Mutation series on an antibody Fv against a Brevibacillus IDEAL domain-containing protein

The target is an IDEAL domain-containing protein from Brevibacillus, possibly a single domain of it.

Target sequence: MKINRGSVLSKEYFLAYIKHIMLVFQLNVEEAKRKTEDQLFRGNMYAYGEETRDNFLKAFDELKLRFK

Starting Fv, with the heavy chain (HC) and light chain (LC) each numbered sequentially: VH: QVQLVESGGGVVRPGRSLRLSCAASGFTFSNYFMNWVRQAPGKGLEWVAYITNKRNIKYYRDSVKGRFTISRDDSKNTLYLQMNSLRTEDTAVYYCARYFITDDSDSGGGLAMDVWGLGTTVTVSS VL: DIVMTQSPLSLSVTPGEPASISCRSSQSSDDSDSYILVDWYLQKPGHSPQLLIYLTLFRASGVPDRFSGSGSGTEYTLKISRVEAEDVGVYYCMQNTDLPFTFGQGTKLEIK

Folding the sequences together gives this model.
Amino acid sequence: MKINRGSVLSKEYFLAYIKHIMLVFQLNVEEAKRKTEDQLFRGNMYAYGEETRDNFLKAFDELKLRFK
Amino acid sequence: QVQLVESGGGVVRPGRSLRLSCAASGFTFSNYFMNWVRQAPGKGLEWVAYITNKRNIKYYRDSVKGRFTISRDDSKNTLYLQMNSLRTEDTAVYYCARYFITDDSDSGGGLAMDVWGLGTTVTVSS
Amino acid sequence: DIVMTQSPLSLSVTPGEPASISCRSSQSSDDSDSYILVDWYLQKPGHSPQLLIYLTLFRASGVPDRFSGSGSGTEYTLKISRVEAEDVGVYYCMQNTDLPFTFGQGTKLEIK
């Protein structure tokens, strides 16, 4: 199990997570989002609950504006 | 079996040079970022440098910039650290470490140093 | 550079009891991002470091589920739910959000 199912991951966690993926894999924001969806959510954006999903999308939107 | 084995350590005087090697086996070396991490006697871990698997992008901690050069030869499955102008504070065990990439269904999407070598000792003394 | 400060620096635990090790980052992040990503490593006596937890939360392959990671903001924690004799060694946190990557100073865990 990769993540404790009882926990909500914050927008701030996903800001750091997506930036880490961008750094390590040398990806742009869009590619990093897709890699995160594939590896963490595994095709189910509600796998960790609605609030975690929403926080991920908010982090992506913020990073998209930063890295155009 | 995934394995990293360092060599090239030794005892040298300040100002001299050493070249460390890290031989990789059991995995496709060219797919991985690689790191050097050092540990001074009785001290904690200190990250030194990494090199990417494509474009050979290199990053160094400030205290070694201009003196150390990380490099790789993918045809030989070998990582290198050229250490010039050695100082007593460079005395340490030097580890190479693989910066893992996983699409394994049980691992997150994250990366860390998952395989470490045995270490090679560098002693810089007068 | 982000400084990672571990506490305690030394810990003596009775087998079967829990242990908790904390790591605090110096970078509180006026950079709008208050969260960092933390790995945890164990160096057993006479051995190379081994990865326990990566990206703050994920257990590395082969690591028992009695190990868990957590944290937010500037405070990050490794917990061992029931300490075993094989857990002896020095534990290091490392941040890998910003370059250069930086380790904490280590926490030595011993069996009482």

All structures and outcomes here are computed predictions, and none has been tested by experiment.

Step 1 makes LC I36V/N96V in the starting design, and the predicted effect is positive. In CDR-L3, LC N96 lies against target H20 and hydrogen bonds to it through the backbone. Valine keeps the bond, which needs no polar side chain, but not the packing in this model. LC position 36 has no stable target contact before or after. Elsewhere, HC Y50 meets target V24 and LC Y35 leaves target A16. The contacts do not clearly explain the gain, and both mutations go forward as the running best.

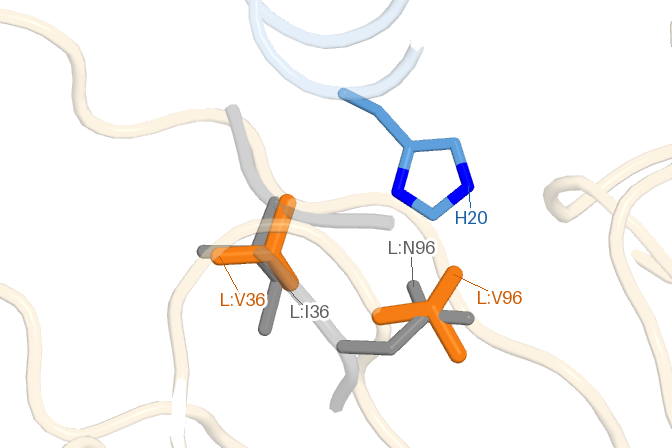
LC N96V and I36V with target H20, showing old side chains in gray, new ones in orange and target residues in blue. Dashes in these pictures mark polar contacts in a single prediction; a bond that most other predictions lack is treated as absent in the text.

Step 2, LC L37Y/L55S/L99W, ranks lower than the running best. LC L37 normally rests on target Y13, A16, Y17 and H20, along one helix face. LC L55 touches target Y17 and makes a backbone hydrogen bond to Y13, while LC L99 covers target L23. The variant cannot be placed reliably, so its contacts are unknown. Larger rings may crowd the helix, or serine may give up useful packing.

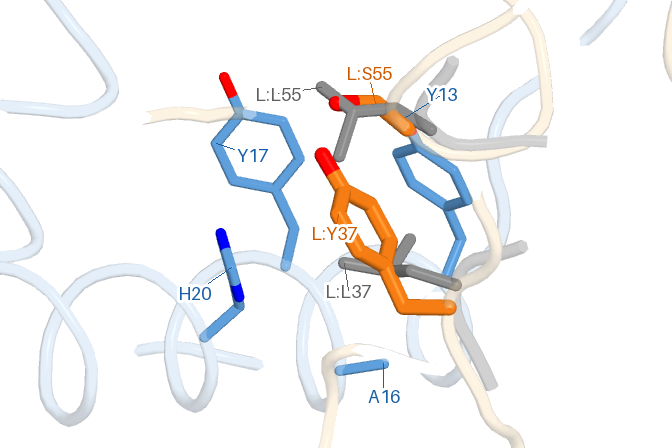
LC L37Y and L55S with target Y13, A16, Y17 and H20.

Step 3 combines HC L111H with LC S32G/L37D, and predicted affinity falls sharply. Beforehand, HC L111 touches target H20 and LC S32 hydrogen bonds to target R66. No dependable complex emerges afterward. Burying an aspartate where LC L37 covers the helix is a plausible cost, although the other mutations could contribute.

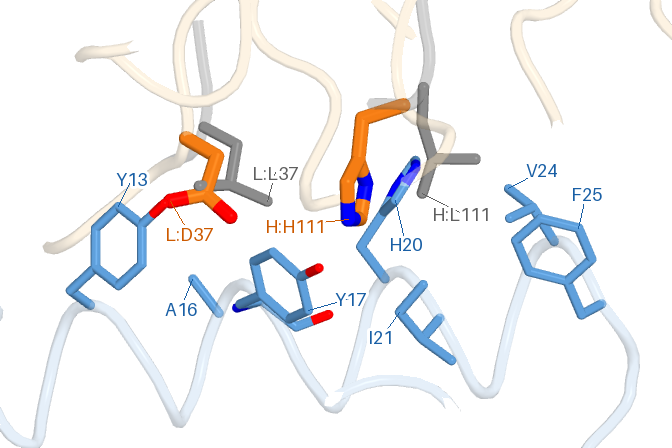
LC L37D and HC L111H with target Y13, A16, Y17, H20, I21, V24 and F25.

Step 4 tries LC D98W alone, which is disfavored by the calculation. This CDR-L3 aspartate only grazes target L23, yet with tryptophan the binding geometry becomes uncertain. The site may lack room for a large ring, or the negative charge may be useful near target K19.

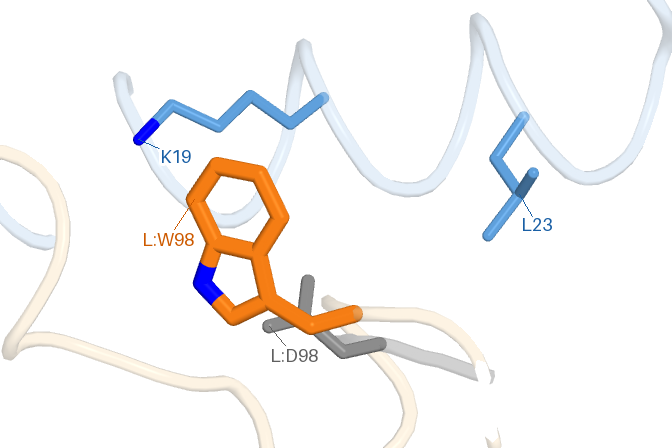
LC D98W with target K19 and L23.

Step 5 pairs HC D106G with LC L99V, and the ranking is essentially unchanged. HC D106 in CDR-H3 makes only marginal contact with target R42, whereas glycine forms a backbone hydrogen bond to it. The smaller LC V99 still reaches target L23, and HC Y59 joins it there. The added contacts bring no net advantage, and the pair is not kept.

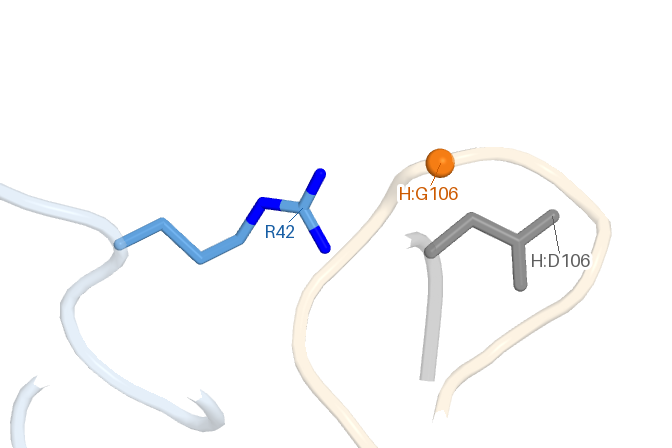
HC D106G with target R42.

In step 6, LC L57W has a neutral predicted effect. The CDR-L2 leucine touches target Y13, and tryptophan extends that contact to target I3 and L9. Meanwhile HC Y50 loses target V24. The site appears to have room for a large ring without rewarding it, so leucine stays.

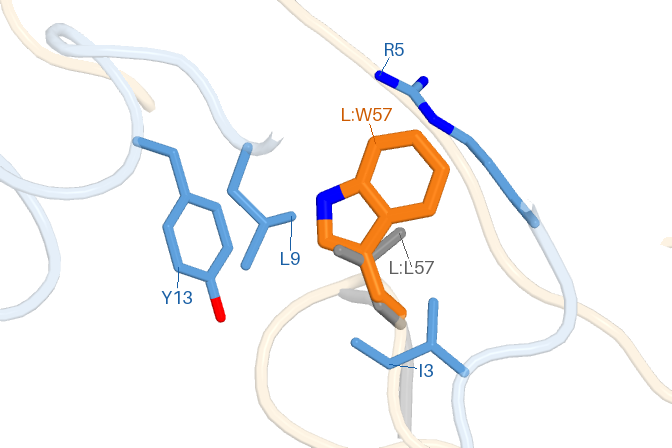
LC L57W with target I3, R5, L9 and Y13.

Step 7, LC Y35W, ranks about level with the running best. Either ring at this CDR-L1 position lies against target E12 and Y13, which suggests that tyrosine already supplies the surface this patch can use. The mutation is not carried forward.

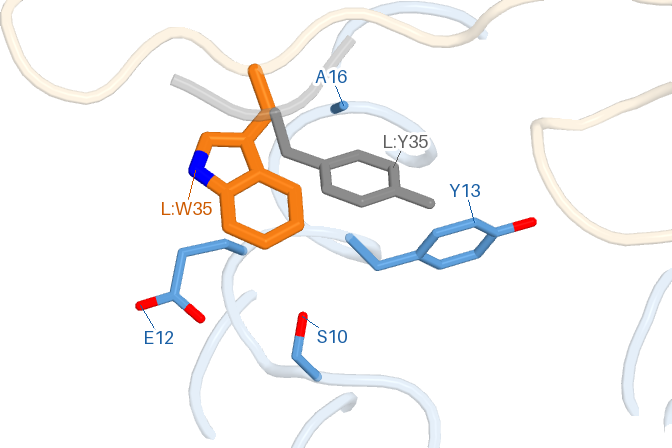
LC Y35W with target S10, E12, Y13 and A16.

Step 8 makes HC F33N, and predicted affinity rises sharply. In CDR-H1, phenylalanine rests on target V24 and F25 at the end of a helix. Asparagine instead hydrogen bonds to the backbone of target V24. Helix ends often leave carbonyls without partners, so a small amide may suit this spot better than a ring. New packing also appears between HC T52 and target Q26, HC Y99 and target H20, and LC Y54 and target M1, while LC Y35 leaves target Y13. This variant becomes the running best.

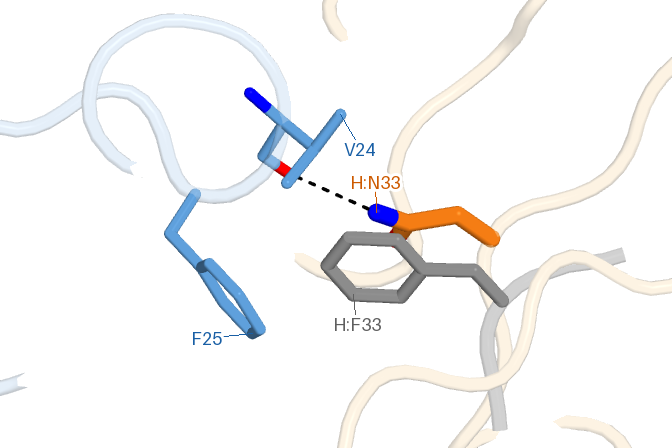
HC F33N with target V24 and F25.

Step 9 joins HC I101T to LC V96I, with a negative predicted effect. HC I101 in CDR-H3 sits against target F25, but threonine holds no lasting contact. LC I96 keeps the backbone bond and packing that valine now has with target H20. The binder shifts, gaining contacts that include a hydrogen bond from HC Y59 to the target L23 backbone, but losing the HC N33 bond and the HC T52 and Y99 packing gained in step 8. Removing hydrophobic support at target F25 may be responsible, though extra bulk at LC 96 cannot be excluded.

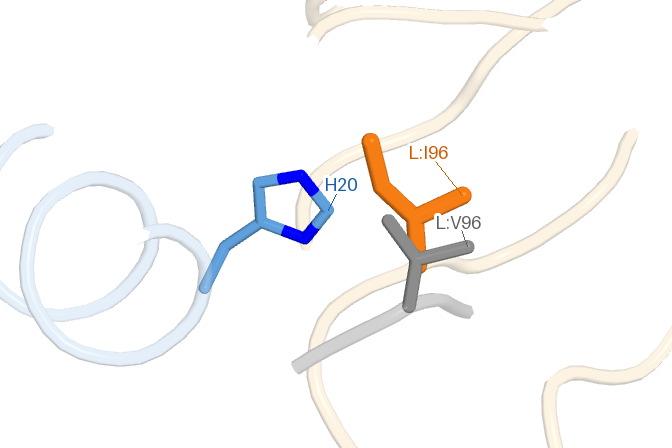
LC V96I with target H20.

Step 10, LC L55Y/V96Q/D98E, ranks lower. LC Y55 keeps the leucine's contacts, reaches target M1 and H20, and hydrogen bonds to the latter. LC Q96 engages target H20 much as valine does. However, the salt bridge that LC D98 makes with target K19 in the running best dwindles to a glancing contact with glutamate. The binder moves, and HC Y99 comes off target H20 and V24 while HC D106 gains a salt bridge to target K35. The losses seem to outweigh the additions.

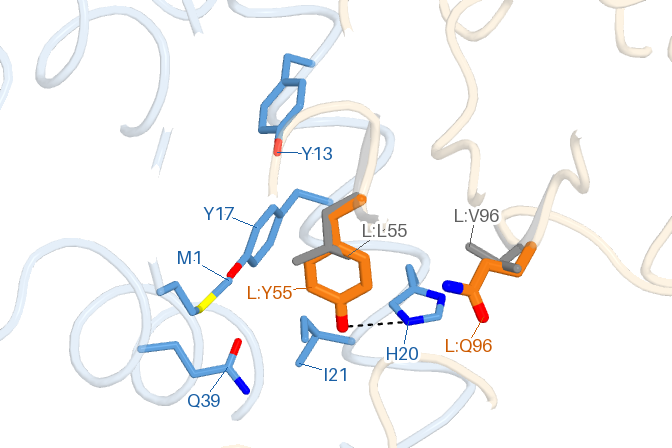
LC L55Y and V96Q with target M1, Y13, Y17, H20, I21 and Q39.

Step 11 introduces LC T97W/L99Y, which the calculation strongly disfavors. Both CDR-L3 positions keep their partners, target A16 and K19 for LC 97 and target L23 for LC 99. Across the interface, HC T52 loses target Q26 and HC Y99 loses target H20, while LC Y35 regains target Y13. The larger rings may disturb how the heavy chain sits, but the contacts do not fully account for so large a drop.

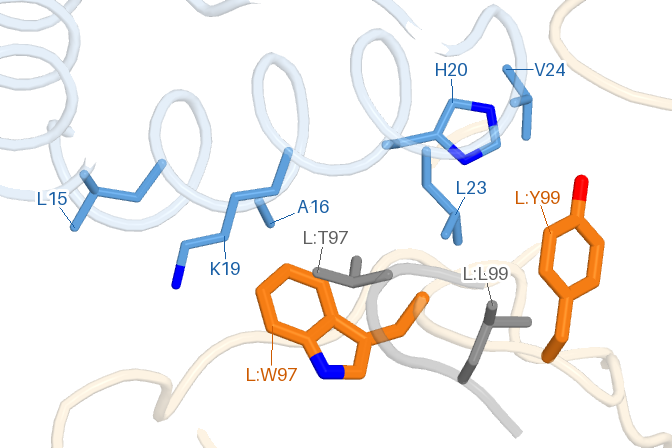
LC T97W and L99Y with target L15, A16, K19, H20, L23 and V24.

With LC F58R/T97Y in step 12, predicted affinity falls steeply. LC F58 in CDR-L2 covers target M1, K2 and I3, whereas arginine only brushes target I3 and L40. LC Y97 keeps target A16 but loses K19, and the LC D98 salt bridge to that lysine disappears as the binder shifts. A positive charge may be a poor match for the target's N-terminus. This is also another large drop with an aromatic at LC 97, although neither step tests that change alone.

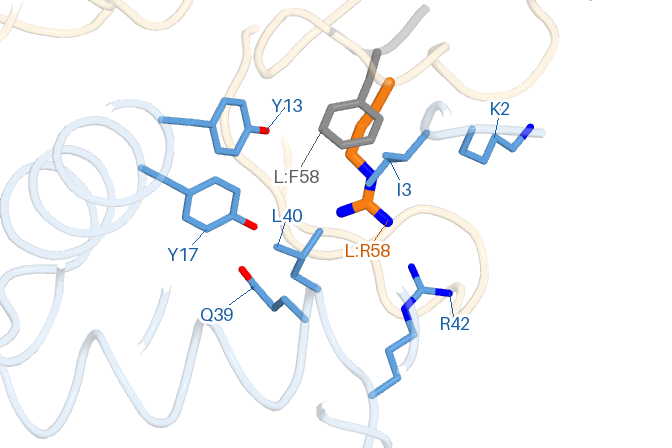
LC F58R with target K2, I3, Y13, Y17, Q39, L40 and R42.

Step 13 is the single mutation HC D103S, and its predicted effect is negative. The CDR-H3 aspartate forms a salt bridge with target R42 in the running best, and with target K35 in the starting design. Serine finds no consistent partner. New packing of HC T52's fellow heavy-chain threonine, T102, on target Q39 does not compensate, which suggests that the charge matters beside this basic patch.

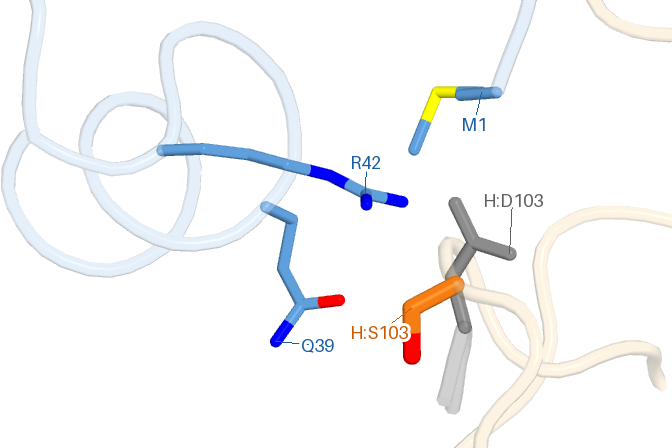
HC D103S with target M1, Q39 and R42.

Step 14 combines HC F100D/L111Q with LC L99V and ranks higher. At this stage HC L111 in CDR-H3 leans on target F25. Glutamine preserves that contact and adds hydrogen bonds to target H20 and Q39. HC position 100 has no stable target contact in either form, and LC V99 stays on target L23. LC L55 gains target H20, while HC I57 loses target Q26 and LC Y54 loses target M1. The glutamine's bonds offer a plausible explanation, but no variant isolates them. All three mutations enter the running best.

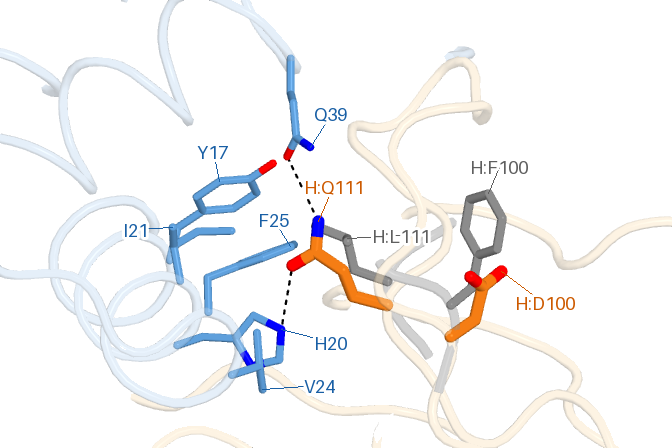
HC L111Q and F100D with target Y17, H20, I21, V24, F25 and Q39.

Step 15, LC D33Y/L57G, is disfavored by the calculation. LC D33 in CDR-L1 forms a salt bridge with target R66 while lying near the like charge of target E62, and LC L57 touches target Y13. Neither replacement keeps a lasting contact. Any relief of repulsion appears too small to offset the lost salt bridge and packing, and the running best stands.

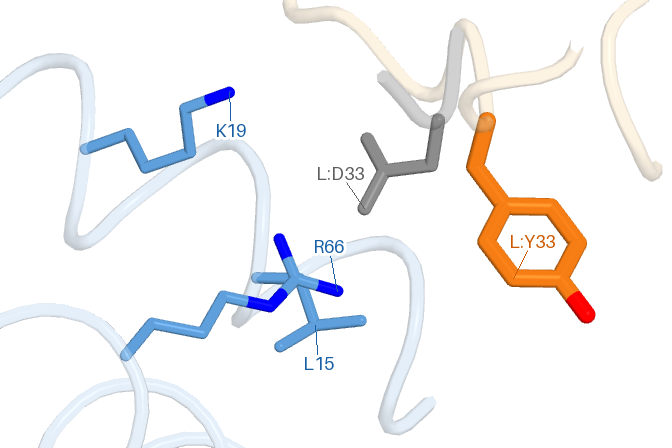
LC D33Y with target L15, K19 and R66.

The best design overall is the step 14 variant, carrying HC F33N/F100D/L111Q and LC I36V/N96V/L99V. It ranks far higher than the start, and its interface is predicted with confidence.

Final sequence: VH: QVQLVESGGGVVRPGRSLRLSCAASGFTFSNYNMNWVRQAPGKGLEWVAYITNKRNIKYYRDSVKGRFTISRDDSKNTLYLQMNSLRTEDTAVYYCARYDITDDSDSGGGQAMDVWGLGTTVTVSS VL: DIVMTQSPLSLSVTPGEPASISCRSSQSSDDSDSYVLVDWYLQKPGHSPQLLIYLTLFRASGVPDRFSGSGSGTEYTLKISRVEAEDVGVYYCMQVTDVPFTFGQGTKLEIK

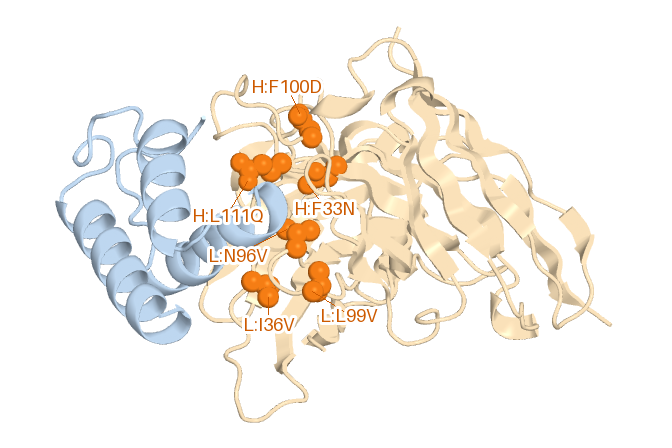
The whole final complex, with the target in pale blue, the binder in pale orange and side chains that differ from the start as orange spheres.

The predictions favor a binder that covers the target helix from E12 to F25 with moderately sized, mostly nonpolar side chains. These are leucine at LC 37, 55 and 57, valine at LC 96, threonine at LC 97, leucine or valine at LC 99, and isoleucine at HC 101. Aromatics contribute at HC Y99, over target H20 and V24, and at LC F58, beside the target's N-terminus.

Polar groups are favored where they have a specific partner. The clearest case is asparagine at HC 33, bonded to the target V24 backbone. Glutamine at HC 111 links target H20 and Q39, though its support comes from a combined step. Aspartates meet the surrounding basic residues, HC 103 at target K35 or R42, LC 98 at target K19 and LC 33 at target R66.

The calculations argue against serine at HC 103 and tryptophan at LC 98. With less certainty about individual causes, they also disfavor large rings at LC 97 and 99, a charge or ring at LC 37, arginine at LC 58 and threonine at HC 101. Tryptophan at LC 35 or 57 is tolerated but brings no predicted gain, so extra surface alone is not expected to improve binding.